A histidine on a loop just past the end of a β-strand marked one side of the binding site on the target, a SUEL-type lectin domain-containing protein from flowering plants (Mesangiospermae). The binder was an 81-residue miniprotein. All structures and binding changes described here came from computational prediction, not from laboratory measurement.

Target sequence: MMTWYKTTFKAPLRTNPVVVDLQGLGKGMAWVNGKSIGRYWPSYRAEEEEACDYRGSYNNNKCVTNCGKPTQRWYHVPRSFMDKDVNTLVLFEEFGGNPSGVNFQTVSVGSACANTNENHVLELSCHSKPISAIKFASYGDPKGTCGAFQKGTCEGANDALSILQNACVGKETCTIDVSEKTFGSSNCGKITKRLAVEIAC

Starting binder: GIEIAERFNLETPKGPRTVDVNANFEEENGDNKLVEITASVRDEATDRIVLERTYTGEELRKLTIRQALDLMQRIAIEVLQ

That histidine, target H127, was met by binder E6, F8 and Q73. The binder's first strand paired with target residues S108 to N115 through backbone hydrogen bonds from E3, A5, R7 and N9, while its second helix lay across target E123, P17 and H76. Each round mutated the best binder so far, called the template, and was compared with it.

Round 1 tested Y55R, which was predicted to be neutral. The tyrosine, on the binder's fourth strand, had only grazed target R55 and G56, and the arginine found no lasting partner as the pose shifted. There was probably little to lose.

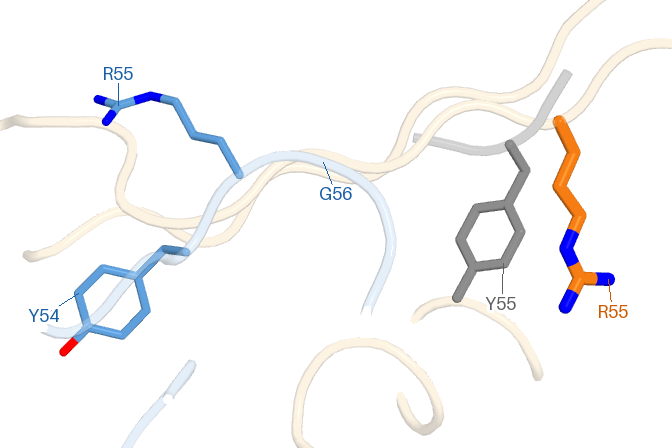
Binder Y55R near target Y54, R55 and G56, with the old side chain gray, the new one orange and target residues blue. Only one of the repeated predictions is pictured each time, with dashes for its possible hydrogen bonds; some don't hold up in repeat predictions, and the text doesn't count them.

In round 2, E3L/Y55L lowered computed binding. Binder L3 kept the backbone pairing with target N115 and the packing on C146, while L55 made no stable contact. The binder shifted, and its helix lost packing against target H127 and P17. Neither mutation could be blamed alone.

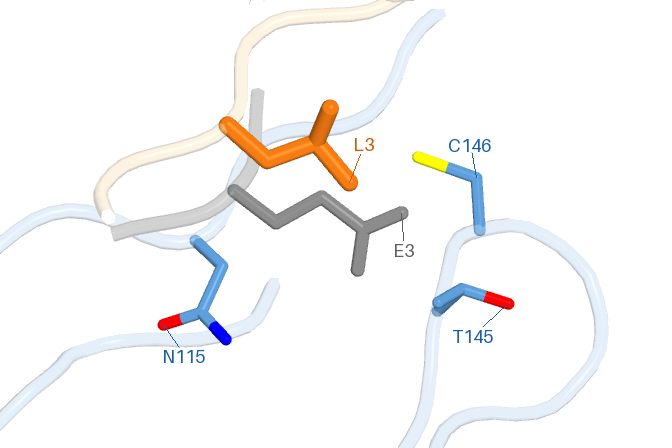
Binder E3L with target N115, T145 and C146.

E6L/N9L, in round 3, was disfavored by the calculation. Binder L6 rested on target A112 but could not replace the glutamate's hydrogen bond to H127. Binder L9 kept its backbone pairing and added packing on target G110. In the shifted pose, the new nonpolar contacts apparently did not repay the lost polar one.

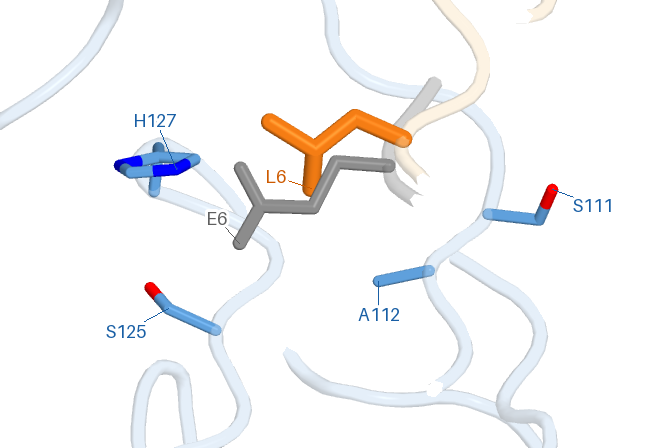
Binder E6L with target S111, A112, S125 and H127.

Round 4 brought F8M/I77K, and predicted affinity was far lower. Binder F8 had lain against target V107, V109 and H127, and I77 against target P17 and H76. The variant could not be placed reliably. Losing an aromatic ring and putting a charge at a packing site were both plausible causes.

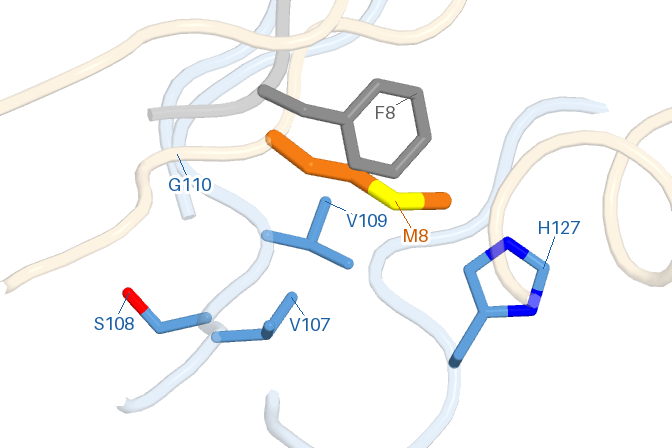
Binder F8M with target V107, V109 and H127.

With T54V in round 5, computed binding hardly moved. The fourth-strand threonine had brushed target R55, G56 and S57, whereas the valine packed against target Y54, a contact that seemed to add little.

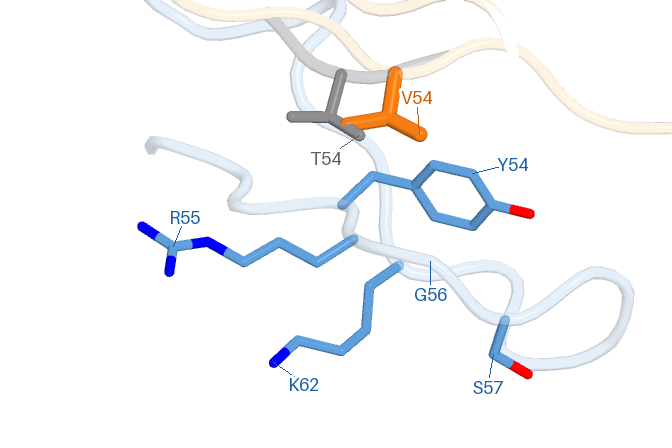
Binder T54V with target Y54, R55, G56 and S57.

The round 6 pair, E27Y/Q73S, was predicted to impair binding. On the second strand, binder Y27 lost the glutamate's faint contact with target N117 and H120. On the helix, the short serine sat against target P17 and H76 instead of H127, and the pose moved. Leaving H127 may have contributed, though the mutations were not separated.

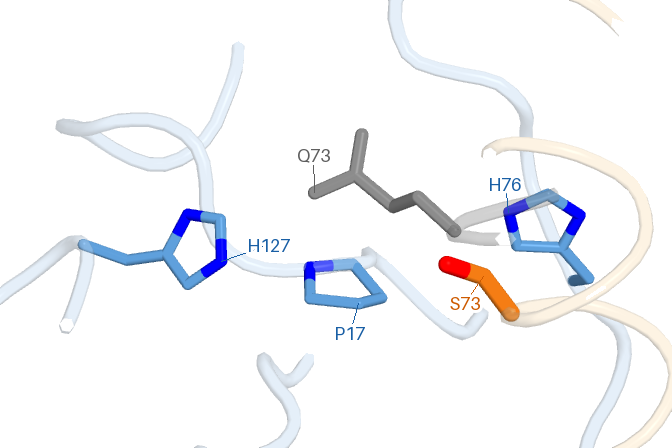
Binder Q73S with target P17, H76 and H127.

Y55D left predicted affinity about the same in round 7. The aspartate had no persistent target contact, and the pose shifted. Since either charge was tolerated at binder position 55, the loss in round 2 more likely came from E3L.

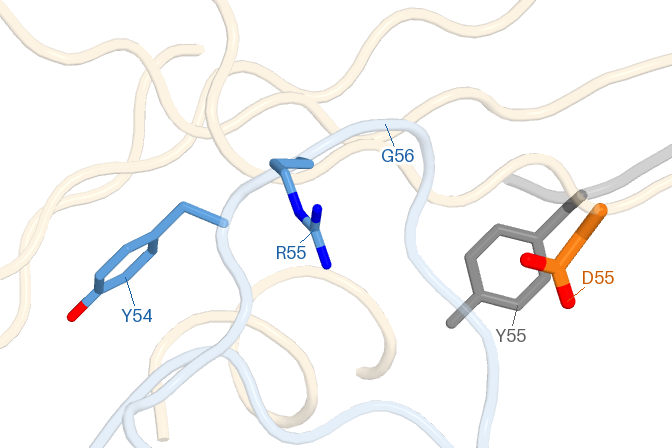
Binder Y55D near target Y54, R55 and G56.

Round 8 combined E6L/T56Y, and computed binding went down. Unlike the threonine, the loop tyrosine reached the target, with packing on R55 and a backbone hydrogen bond to G56. Binder L6, however, again traded the bond to target H127 for contact with A112. Both E6L variants also lost binder L10's packing on target W74, and their shared mutation was the likeliest culprit.

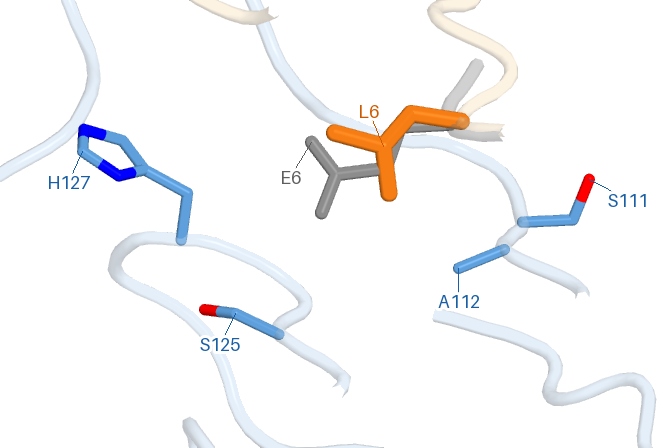
Binder E6L beside target S111, A112, S125 and H127.

In round 9, I2L was predicted to improve binding. This loop residue leaned on target T116 before and after, but new hydrogen bonds appeared from binder G1, E3 and G30 to target R194, N115 and H120, respectively. Moving the side-chain branch away from the backbone may have let the N-terminus settle better. This variant became the template.

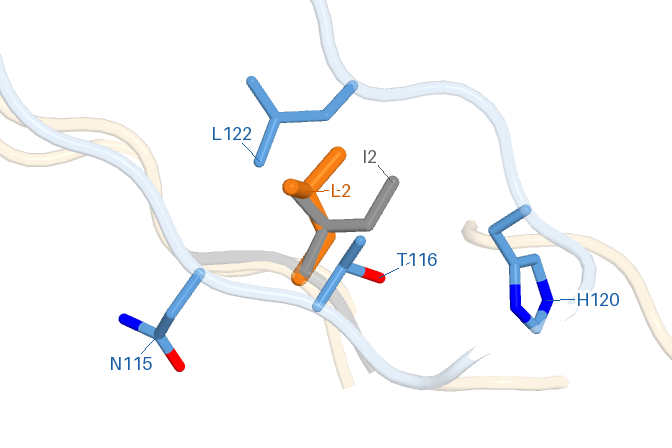
Binder I2L with target N115, T116, H120 and L122.

The calculation was indifferent to Q73E in round 10. Glutamate, close to glutamine in size, preserved the packing on target H127, suggesting that reach mattered more than charge here.

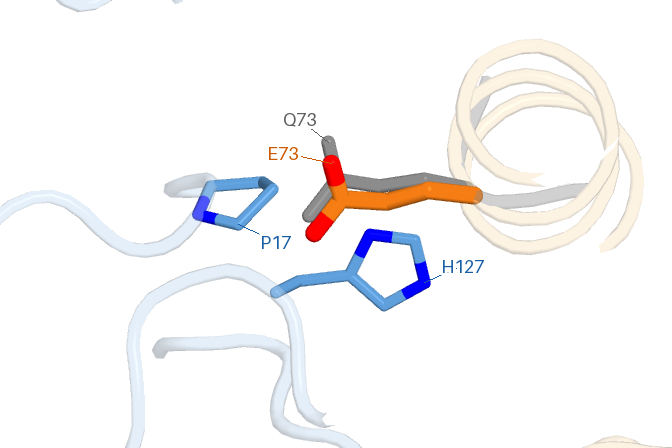
Binder Q73E with target P17 and H127.

G30Q/L69P was predicted to be deleterious in round 11. Binder loop position 30 lost its backbone hydrogen bond to target H120, and positions 69 and 65 both came off target E123. Proline lacks the amide hydrogen a helix relies on and may have distorted this one, although replacing the flexible glycine could also have mattered.

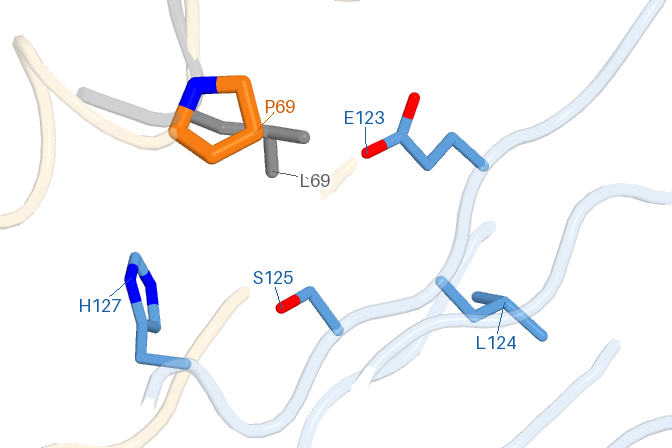
Binder L69P with target E123, L124, S125 and H127.

Round 12 tried L80S, with no clear change in computed binding. Near the end of the helix, the leucine had only skimmed target W74 and V107. The serine made no regular contact in the shifted pose, so this position seemed to contribute little in that template.

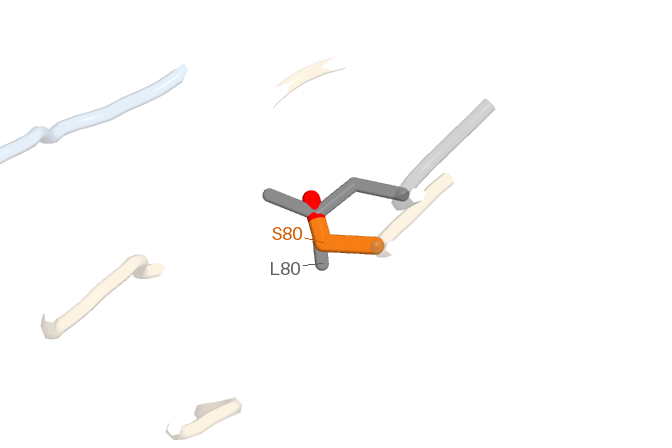
Binder L80S, with the old binder laid onto the new pose.

A5F/Q81W, in round 13, was predicted to be neutral. Binder F5 kept its strand pairing and added packing on target C113. The terminal W81 stayed on target Y75 and hydrogen-bonded to the backbone of W74. Binder E3 lost its packing on target C146, which perhaps offset these gains.

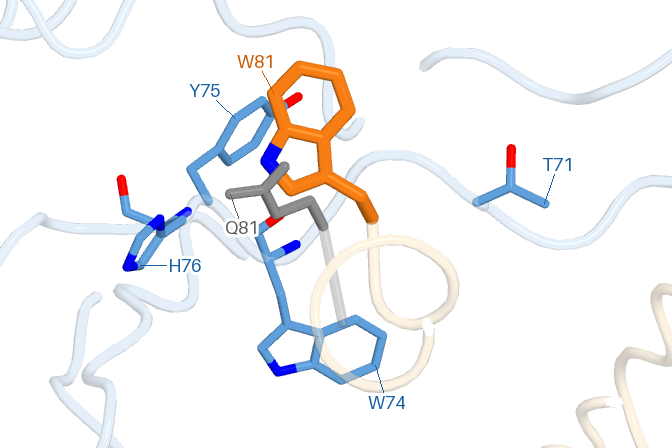
Binder Q81W with target T71, W74, Y75 and H76.

Round 14 introduced L10A/L69I, and predicted affinity was higher. The first-strand alanine largely gave up the leucine's contact with target W74, the isoleucine stayed on target E123, and binder E6 gained packing against target H127. A smaller residue at position 10 may have eased the strand's fit, but the contacts did not show which mutation helped. Both joined I2L in the template.

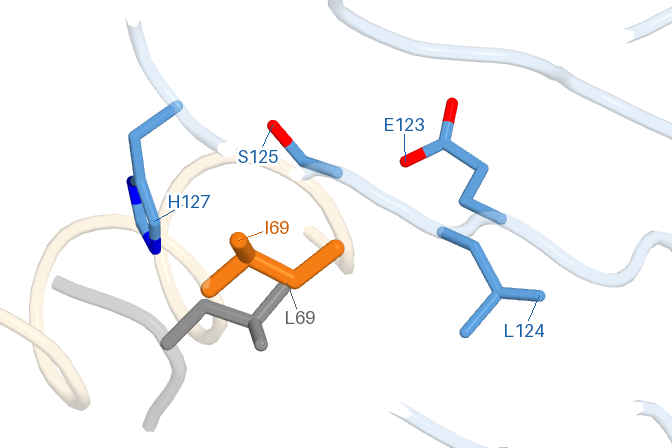
Binder L69I with target E123, L124, S125 and H127.

In round 15, A10R/E52N was disfavored by the calculation. Binder R10 packed on target W74 and hydrogen-bonded to Q105 and the T106 backbone, while position 52 remained off the interface. The pose shifted, costing binder E6 its packing on target H127 and binder E27 its hold on target H120. The arginine may have won its contacts at the expense of more useful ones.

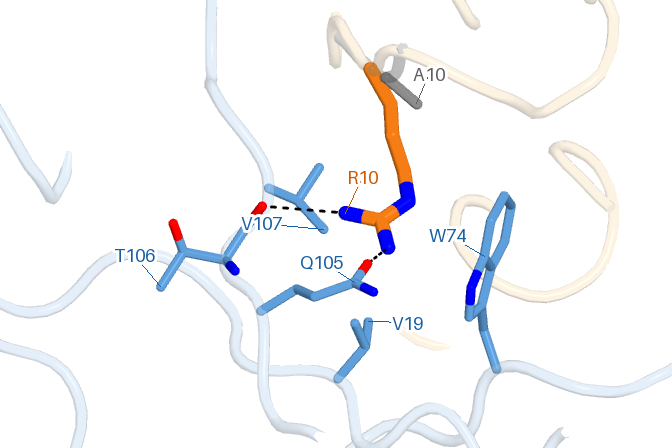
Binder A10R with target W74, Q105 and T106, the old binder laid onto the new pose.

After A5Q/V50M in round 16, computed binding stayed level despite a shift in pose. Binder Q5 kept its backbone pairing and added packing on target C113, and M50, like the valine, had no stable target partner. Position 5 appeared to work mainly through its backbone.

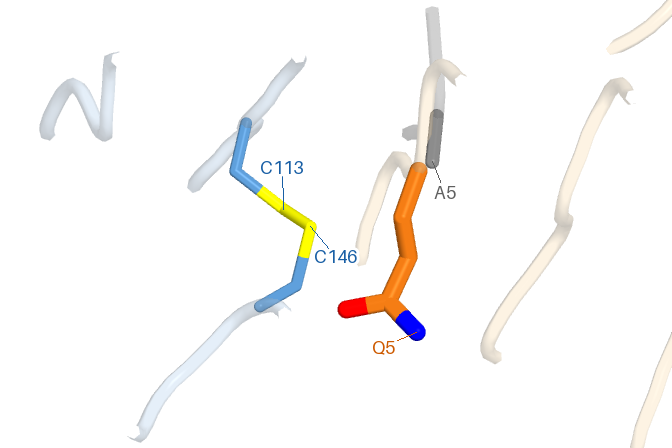
Binder A5Q with target C113 and C146.

R48E was predicted to impair binding in round 17. Neither residue at this fourth-strand position held a contact with the target, so the contacts did not explain the loss. The charge reversal might have affected the binder's fold or longer-range electrostatics.

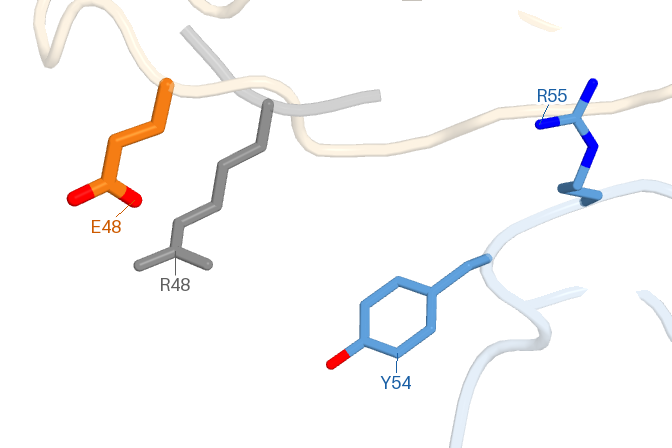
Binder R48E with target Y54 and R55.

Round 18 tested I4L/Q73T, and computed binding fell steeply. Binder I4 had lightly touched target C113, A114 and E123, and Q73 had rested on target H127. No dependable complex emerged for the variant. Threonine is short and poorly suited to helices, and leucine favors strands less than isoleucine does, so either could have been responsible.

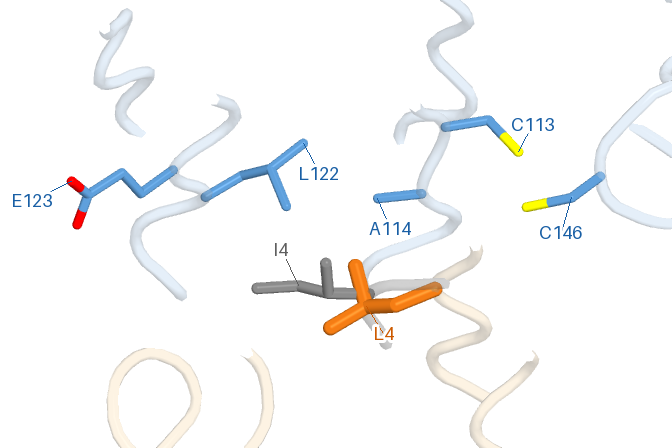
Binder I4L with target C113, A114, L122 and E123.

The best design overall was the round 14 template, I2L/L10A/L69I. Its interface was confidently modelled, and its predicted binding was far better than that of the start.

Final binder: GLEIAERFNAETPKGPRTVDVNANFEEENGDNKLVEITASVRDEATDRIVLERTYTGEELRKLTIRQAIDLMQRIAIEVLQ

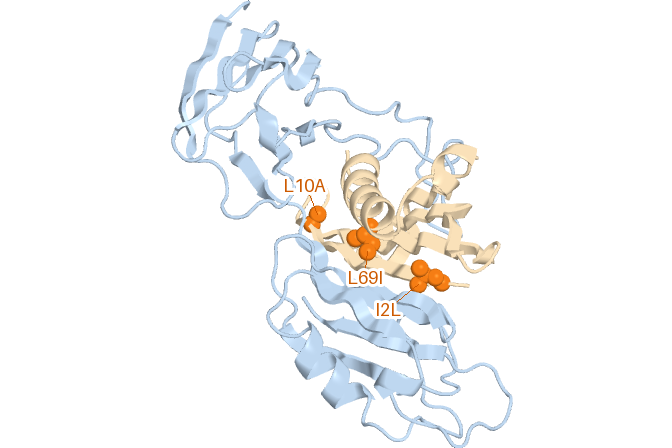
The final complex, with the target pale blue, the binder pale orange and the side chains changed by I2L/L10A/L69I as orange spheres.

For this target, the predictions favored a binder strand paired with target S108 to N115 through the backbone of positions 3, 5, 7 and 9. Along it, the preferred side chains were leucine at 2 against target T116, glutamate at 3 by N115, glutamate at 6 bonded to H127, and phenylalanine at 8 on V107 and V109. Alanine at 10 was favored together with isoleucine at 69. In the best model, binder I65 and I69 packed on target E123, binder R66 formed a salt bridge with it, and binder E27 held target H120. At binder position 73, glutamine or glutamate had the reach to meet target H127.

Binder positions 5, 50, 54, 55, 80 and 81 accepted substitutions without predicted gain. The calculation disfavored R48E and, though only in paired mutations, leucine at 3 or 6, methionine at 8, arginine at 10, proline at 69, short residues at 73 and lysine at 77. Added peripheral contacts generally counted for less than preserving the strand pairing and the contacts around target H127 and E123.